Biochemist: The target is a pili assembly chaperone N-terminal domain-containing protein: MITFPKLSLLRALALALPLLAMAPNAQAGSVSVSPTRLDGIHSNQTMLTVKAGGRDASLVQLRIVKWKKGTDPNRYSATRNVVVSPPMAKLGPRQELTVRIIRTSKKKPRGQECYRVLIDRLPGPKQRGQTVKLLVRQSVPLCFS

The starting minibinder is: MVKVSLDKEKKIIKIFIELDSGESFTIHISVAEFGGEEVLNIAVLNEDGNIIIEKFFFMDDESMEKVKNFFKEVF

The two are predicted to dock like this:
């Protein structure tokens, strides 16, 4: 079991380690989402709960995009077939918001019809000494059948 | 187990992590665009390839140039 990483791979690891440490700490002041998978089995509606974390208010924006199941989660397209209400909210600390997700198409799904719900916690105001702003996105698969 | 690989076409650093429990996940690190700005993107994917969480880091031009130069060296 002897592995010698290439020099460029070693440099990639050295830079990636500090960035990974920053990523876990970024959950302070993020939002939590439940459930982490949505299914509309014989229903055109479902719900998602968003809970603000941390001590500060959170501005949350939600979007629904069309996605082909089993493909790159970052490759998606705009859609009007599914809407979320409300699409944006300001949540106080630890405030919960239940959003409704409604499929508006009059046609029954042919097999699984899948989407992604994108939940963005937008960057807050710059704090003293901060040089980096963070946007946190959670992507929840949503399939109707 | 930890495996690091590079997707040279997409310019993604991929880190596969398998826990002692048998559970696994993958981390993707790349330079991406968000709202017309270049950002450092870190995504965590589950075993099914679904993104669980994604982080976009907006930084000043000097810092971003250092990140971009690193990616040029790697790829």
């Amino acid at each position: 079991m002897i592995t010698f990483p290439k020099l460029s791979l070693l440099r990639a690891l050295a830079l990636a380690l500090p960035l990974l440490a920053m990523a876990p700490n970024a959950q302070a002041g993020s939002v939590s989402v439940s459930p982490t998978r949505l299914d509309g089995i014989h229903s055109n509606q479902t719900m998602l709960t968003v809970k603000a974390g941390g001590r500060d208010a959170s501005l949350v924006q939600l979007r629904i995009v069309k996605w082909k199941k089993g493909t790159d989660p970052n490759r998606y397209s705009a859609t009007r077939n599914v809407v979320v209400s409300p699409p944006m909210a300001k949540l106080g600390p630890r405030q919960e918001l239940t959003v409704r997700i409604i499929r508006t198409s009059k046609k029954k799904p042919r097999g699984q019809e899948c989407y992604r719900v994108l939940i963005d916690r937008l960057p807050g105001p710059k704090q003293r000494g901060q040089t980096v702003k963070l946007l946190v996105r959670q992507s929840v698969p949503l399939c109707f059948s | 187990m930890v495996k690091v690989s590079l997707d040279k076409e997409k310019k993604i650093i991929k880190i596969f992590i398998e826990l002692d429990s048998g559970e696994s996940f993958t981390i993707h690190i790349s330079v991406a665009e968000f709202g017309g700005e270049e950002v450092l993107n870190i995504a965590v994917l589950n075993e099914d390839g679904n993104i669980i969480i994604e982080k976009f880091f907006f930084m000043d031009d000097e810092s971003m140039e250092k990140v971009k130069n690193f990616f040029k060296e790697v790829f």

Structural biologist: Every structure and outcome here comes from a model's prediction, not an experiment.

Biochemist: Would I13L in the binder be a gain or a loss for binding?

Structural biologist: Neither, as predicted. Position 13 lies in strand 2, where neither isoleucine nor leucine keeps a contact with the target. The starting design remains our template, the best so far.

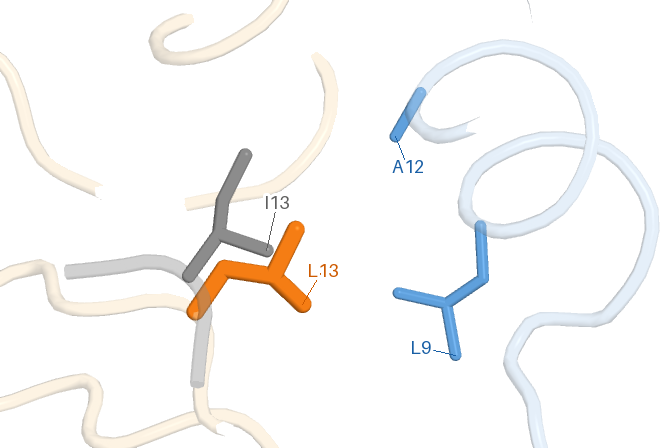
I13L with target Leu9 and Ala12, showing the old side chain in gray, the new in orange and target residues in blue. These views use one predicted model apiece and draw its polar contacts as dashes; only those that persist from model to model count as bonds in the text.

Biochemist: What happens to affinity when D48T/F58V is introduced?

Structural biologist: Predicted affinity falls. In the template, loop residue Asp48 has no lasting contact, while Phe58 in strand 5 rests against target Lys133 and shares a backbone hydrogen bond with it. Valine may supply too little surface, but this design cannot be placed reliably, so its contacts are unknown.

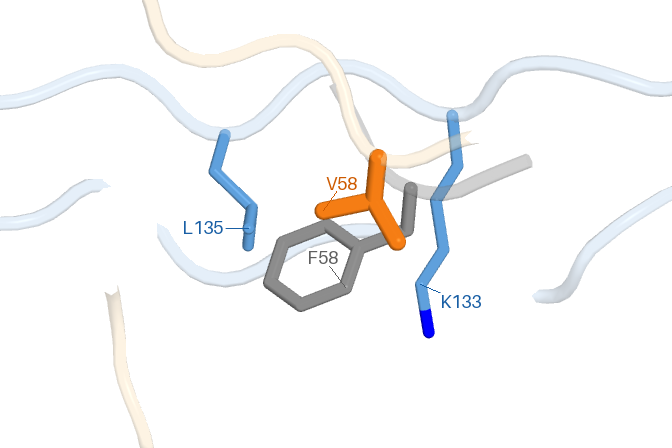
F58V with target Lys133 and Leu135.

Biochemist: I only have budget for designs that improve binding. Does N50D/I52Q qualify?

Structural biologist: It does; predicted binding goes up greatly, making this the template. The binder's loop residue Asn50 only grazes target Trp67, Pro73 and Arg116, whereas Asp50 forms a salt bridge with Arg116. In strand 5, Ile52 brushes target Gln138 and Ser139, and Gln52 just Gln138. The charge pair seems the likelier cause, though the substitutions come together.

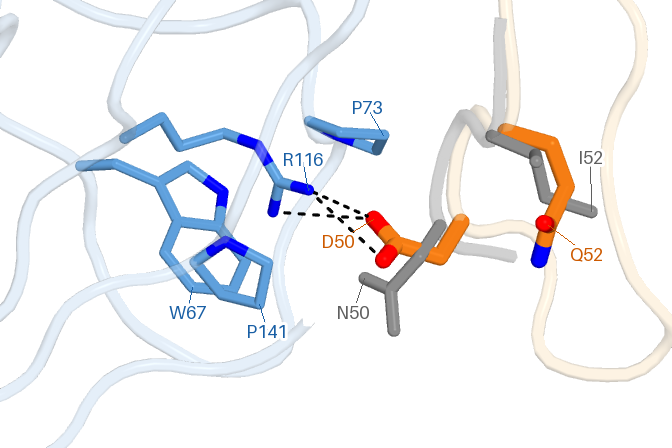
N50D/I52Q with target Trp67, Pro73, Arg116 and Pro141.

Biochemist: Would I27F/D50L be a gain or a loss?

Structural biologist: A predicted loss. Binder position 27, in strand 3, makes no steady contact either way. Leu50 gives up the salt bridge and merely skims target Pro73 and Arg116. The missing charge probably matters, although Phe27 could also disturb the binder's fold.

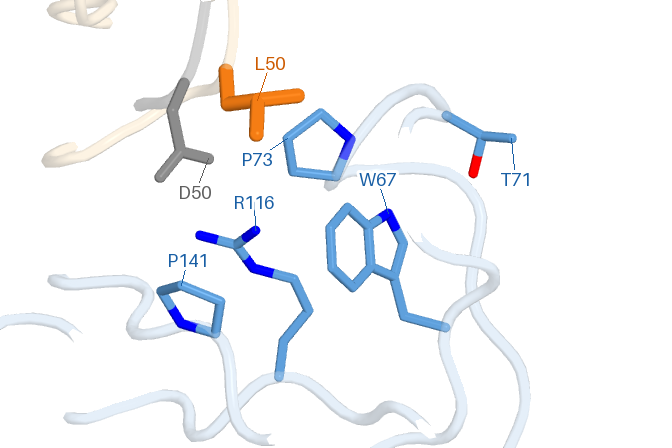
D50L with target Trp67, Pro73 and Arg116.

Biochemist: What does N41K do to affinity?

Structural biologist: Computed affinity rises sharply, and this becomes the template. Asn41, in binder strand 4, has no stable partner on the target, and Lys41 only brushes target Asn74. So light a contact doesn't explain so large a gain.

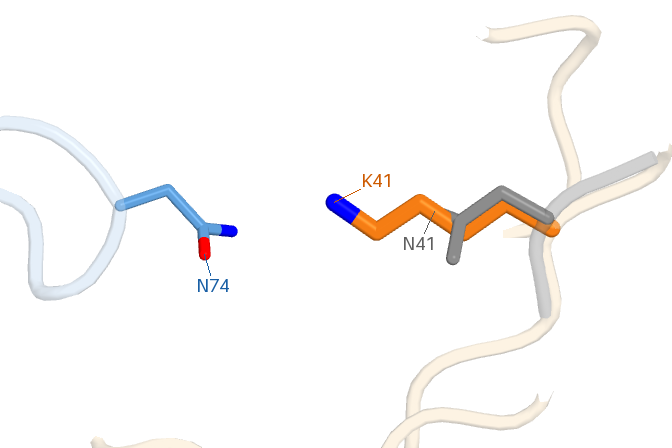
N41K with target Asn74.

Biochemist: Does K41H/K55F earn a place in my budget?

Structural biologist: It doesn't; predicted binding is flat. His41 grazes target Asn74 as lysine does. In strand 5, Lys55 lies against target Leu134, while Phe55 also reaches Val136. Binder Ile53 and Glu54 gain packing with target Gln138 and Arg137, respectively. The substitutions might offset each other, or both matter little.

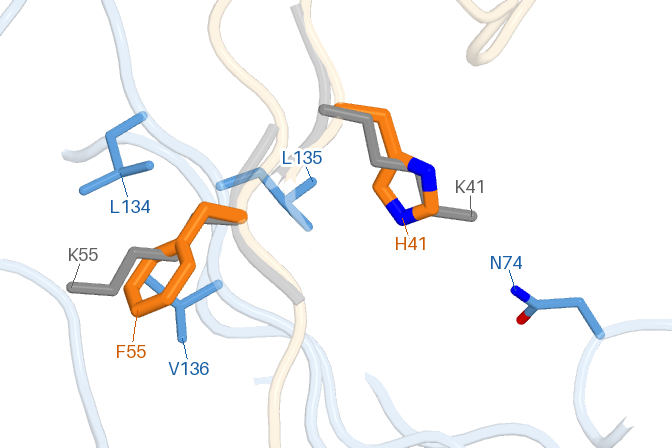
K41H/K55F with target Asn74, Leu134 and Val136.

Biochemist: Is D50I/I53Y a gain or a loss?

Structural biologist: A large loss in the model. Ile50 loses the bridge to target Arg116 and finds no replacement. In strand 5, Ile53 sits against target Val136, whereas Tyr53 hydrogen-bonds to the backbone of target Ala23. Losing either the charge pair or the hydrophobic contact could be responsible.

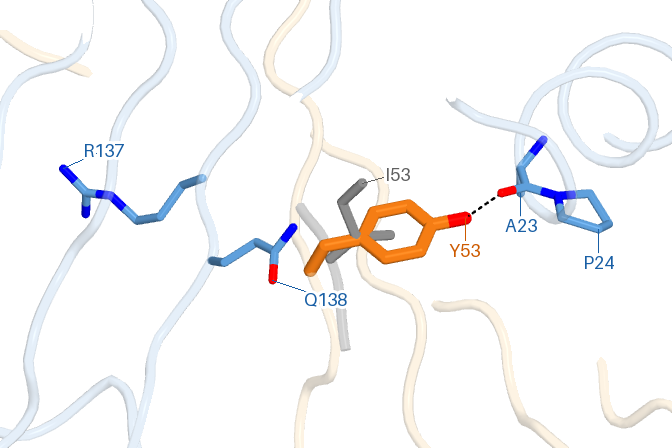
I53Y with target Ala23, Pro24, Arg137 and Gln138, the old binder overlaid on the new pose.

Biochemist: How does affinity respond to F34E/K55F?

Structural biologist: It is predicted to rise, and both substitutions enter the template. Phe34, in strand 3, leans on target Leu135 and Arg137; Glu34 instead forms a salt bridge with Arg137, despite target Asp120's like charge nearby. Phe55 again covers target Leu134 and Val136, while binder Ile53 picks up target Gln138 and binder Phe58 picks up target Leu135. Both charge pairing and added packing may contribute.

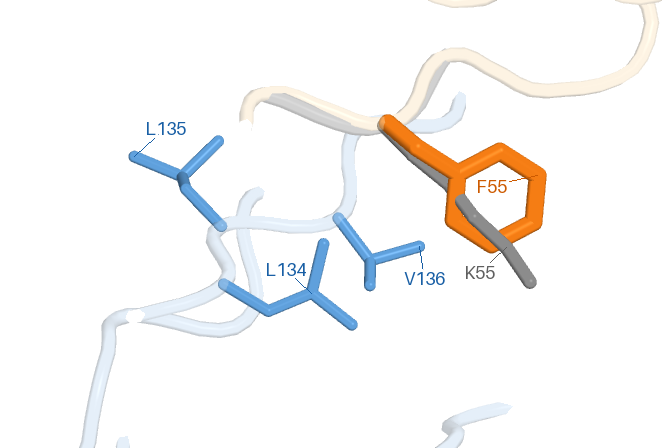
K55F with target Leu134, Leu135 and Val136.

Biochemist: Does F55M qualify as an improvement?

Structural biologist: No; expected binding is level. Methionine keeps phenylalanine's contact with target Leu134 but not Val136, and binder Ile53 loses target Gln138. Those extra contacts seem dispensable. The template keeps Phe55.

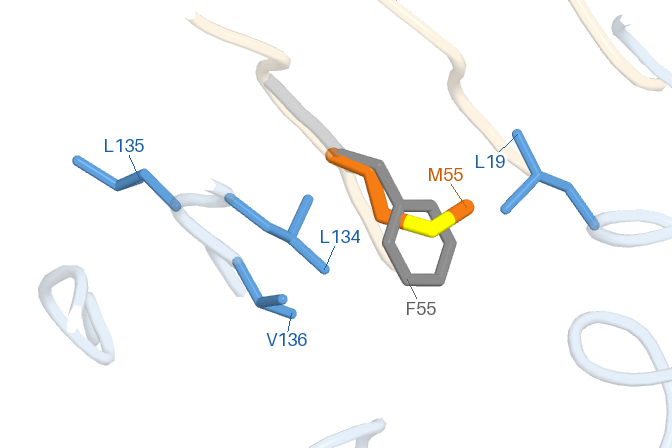
F55M with target Leu19, Leu134 and Val136, old and new binders overlaid.

Biochemist: Would F57Y be a gain or a loss?

Structural biologist: Neither one, by the prediction. Both rings, on binder strand 5, lie against target Val132 and Leu134, so the added hydroxyl appears tolerated but unhelpful.

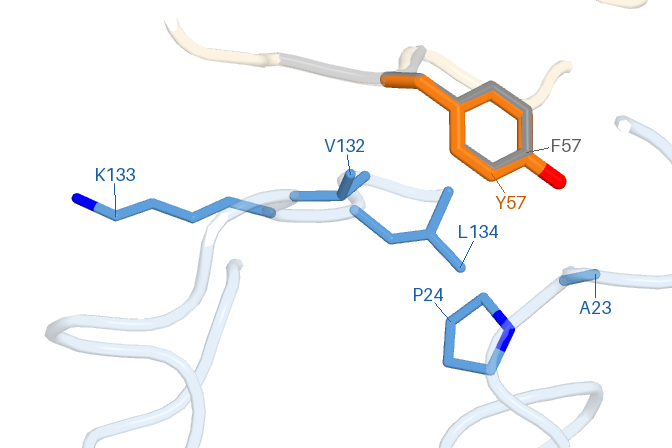
Overlay for F57Y with target Val132, Lys133 and Leu134.

Biochemist: What happens to affinity with F56A/F57V?

Structural biologist: Modelled affinity falls steeply. In strand 5, Ala56 retains Phe56's backbone bond and packing with target Leu135 but loses Arg137. Val57 only skims target Val132, Lys133 and Leu134. Binder Glu54 gains a salt bridge to Arg137, while binder Lys41 brings a like charge near it. Removing two rings probably leaves too little of the target strand covered.

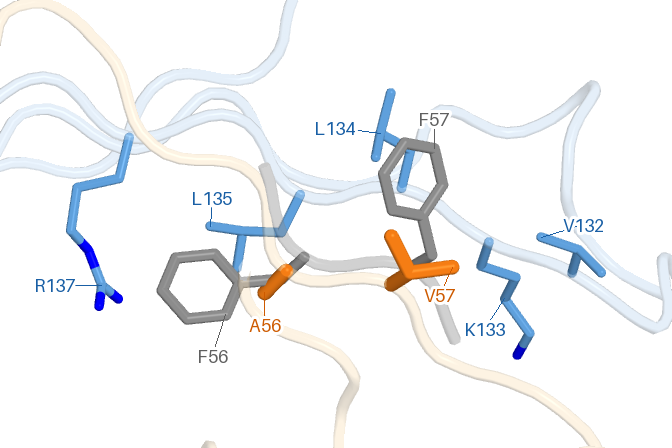
F56A/F57V with target Val132, Leu134, Leu135 and Arg137.

Biochemist: Is I51V worth my budget?

Structural biologist: No; computed binding is essentially unchanged. Valine in this binder loop touches target Pro73 as isoleucine does, so the smaller side chain seems sufficient. Binder Phe58 loses its packing with target Leu135 at no apparent cost.

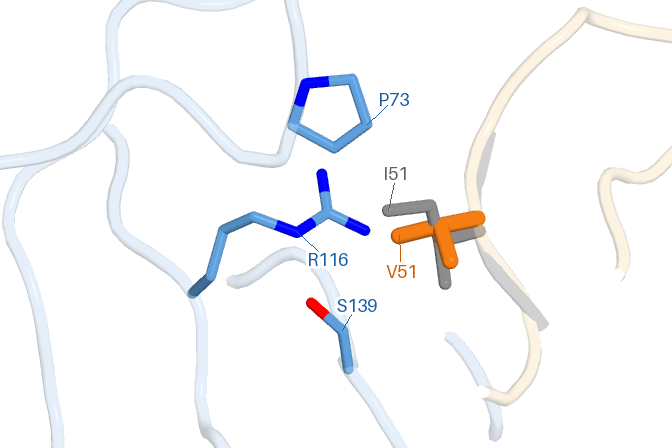
Overlay for I51V with target Pro73, Arg116 and Ser139.

Biochemist: And F56T, gain or loss?

Structural biologist: A large predicted loss. Thr56 keeps the backbone bond and packing with target Leu135 but no longer covers Arg137, which now has binder Lys41's positive charge nearby. A new backbone bond from binder Asp60 to target Thr131 doesn't compensate. Aromatic rings pack well against arginine, which may be what threonine lacks.

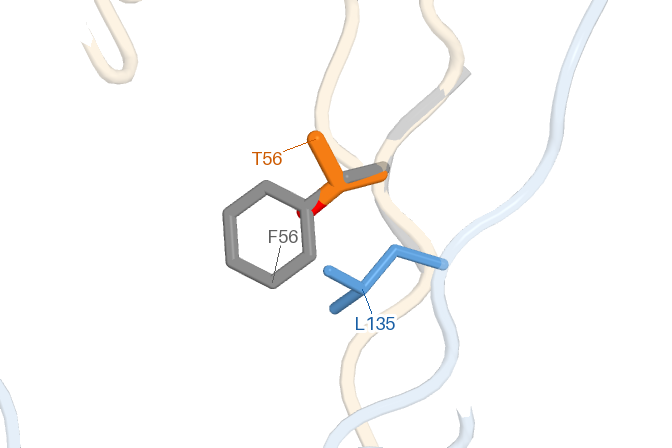
Overlay for F56T with target Leu135.

Biochemist: Where does affinity go with E34D/E54W?

Structural biologist: Far down, in the prediction. The shorter Asp34 loses the salt bridge to target Arg137. In strand 5, Trp54 keeps Glu54's hydrogen bonds to target Asn74 and the Arg137 backbone, and adds packing against both and Ser139. Binder Phe58 also loses its packing with target Lys133. I suspect the lost bridge, but tryptophan's bulk could contribute.

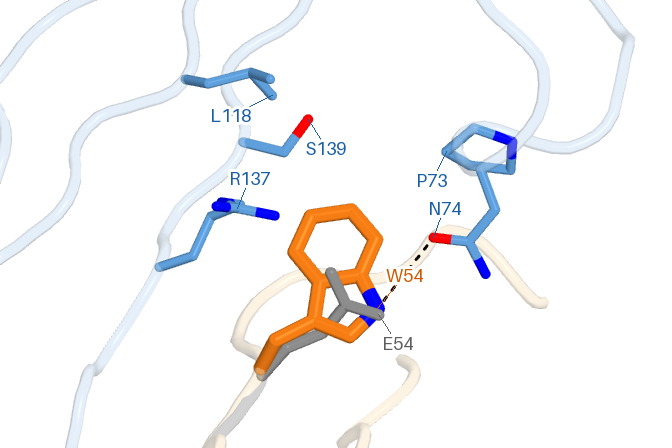
Overlay for E54W with target Asn74, Arg137 and Ser139.

Biochemist: Does I53V/E54D make the cut?

Structural biologist: It doesn't; predicted binding is flat. Val53 keeps target Gln138 but loses Val136. Asp54 keeps the backbone bond to target Arg137 but loses the hydrogen bond to Asn74, and binder Ile51 gains target Ser139. Shortening these side chains seems tolerable with the backbone pairing intact.

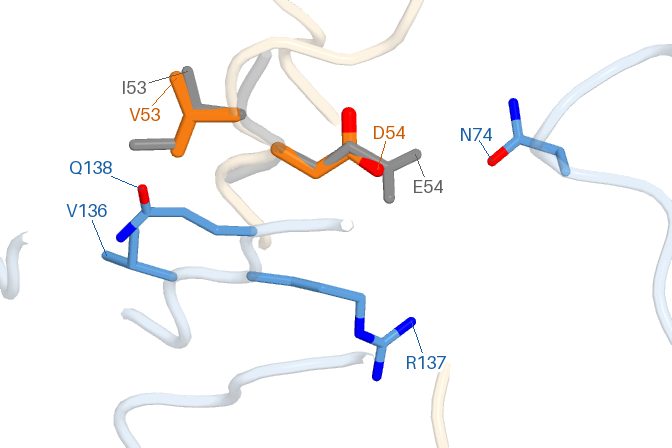
I53V/E54D with target Asn74, Val136, Arg137 and Gln138.

Biochemist: Would Q52L/F56W be a gain or a loss?

Structural biologist: A heavy loss, as modelled. Leu52 brushes target Gln138, as glutamine does, and also Ser139. Trp56 retains phenylalanine's contacts with target Leu135 and Arg137, but binder Glu34 loses its bridge to Arg137. The larger ring might interfere with that pair.

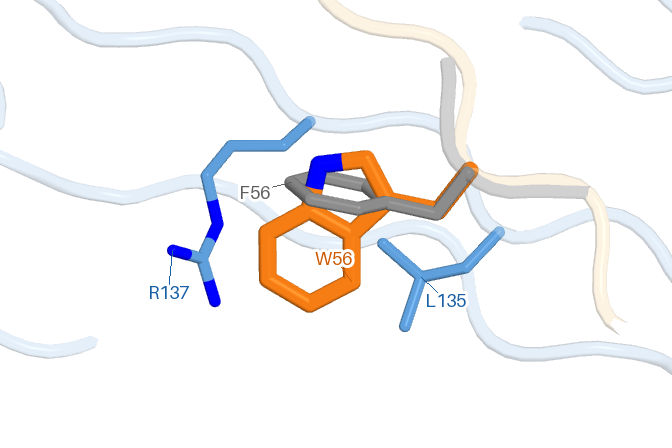
Overlay for F56W with target Leu135 and Arg137.

Biochemist: What happens to affinity with I51T?

Structural biologist: Predicted affinity holds steady. Threonine, branched like isoleucine, still rests on target Pro73, and binder Gln52 gains a backbone bond with target Ser139 without evident benefit. The template is unchanged.

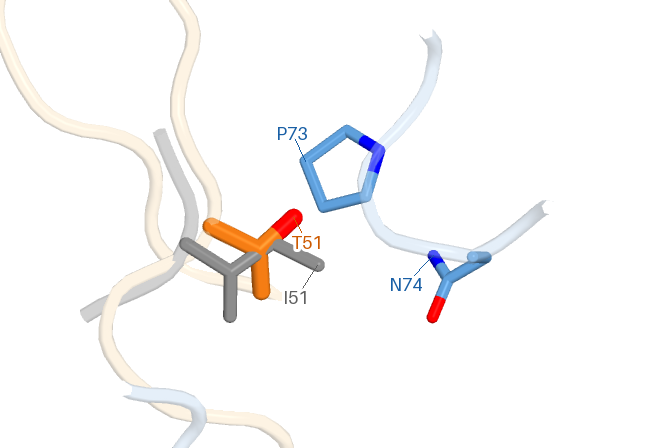
Overlay for I51T with target Pro73 and Asn74.

Biochemist: Does F56W alone qualify for my budget?

Structural biologist: No; predicted binding drops sharply even without Q52L. Trp56 again preserves the contacts with target Leu135 and Arg137, and binder Glu34 again loses its salt bridge. Binder Phe58 stops packing against target Lys133, while binder Asp60 gains a backbone bond to target Thr131. Tryptophan's size plausibly upsets the arrangement around Arg137.

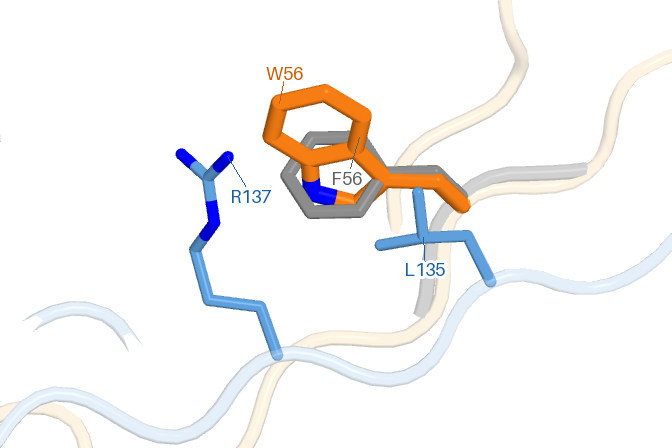
Overlay for F56W alone with target Leu135 and Arg137.

Biochemist: Which design is best overall?

Structural biologist: The one carrying F34E/N41K/N50D/I52Q/K55F, predicted to bind far better than the start, with a confidently modelled interface: MVKVSLDKEKKIIKIFIELDSGESFTIHISVAEEGGEEVLKIAVLNEDGDIQIEFFFFMDDESMEKVKNFFKEVF

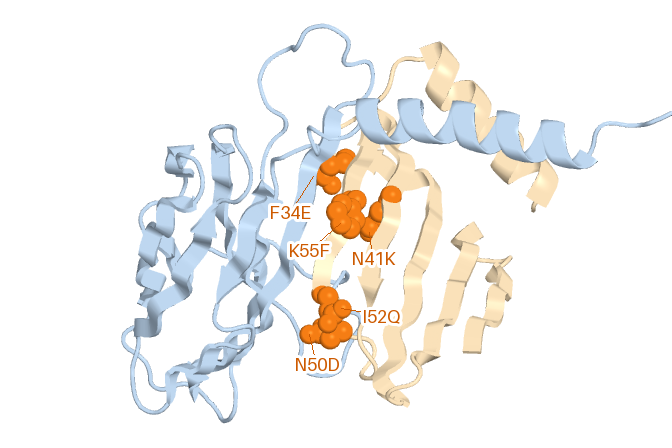
The final complex, with the target pale blue, the binder pale orange and side chains that differ from the start as orange spheres.

Biochemist: So what does this target want from a binder?

Structural biologist: The predictions favor strand pairing, with the backbones of binder residues 54, 56 and 58 bonded to target Arg137, Leu135 and Lys133. They favor phenylalanine at 56, against target Leu135 and Arg137, and probably at 58. Target Val132, Leu134 and Val136 suit hydrophobic cover: phenylalanine or tyrosine at binder position 57, phenylalanine or methionine at 55, and isoleucine or valine at 53.

Around that strand, they favor binder Asp50 opposite target Arg116, binder Glu34 opposite target Arg137, and binder Lys41, though its benefit is unexplained. Position 51 accepts isoleucine, valine or threonine against target Pro73.

They argue most directly against threonine or tryptophan at 56. On the weaker evidence of paired substitutions, they also disfavor hydrophobic residues at 50, a shorter acid at 34, bulky rings at 53 or 54, and small side chains from 56 to 58.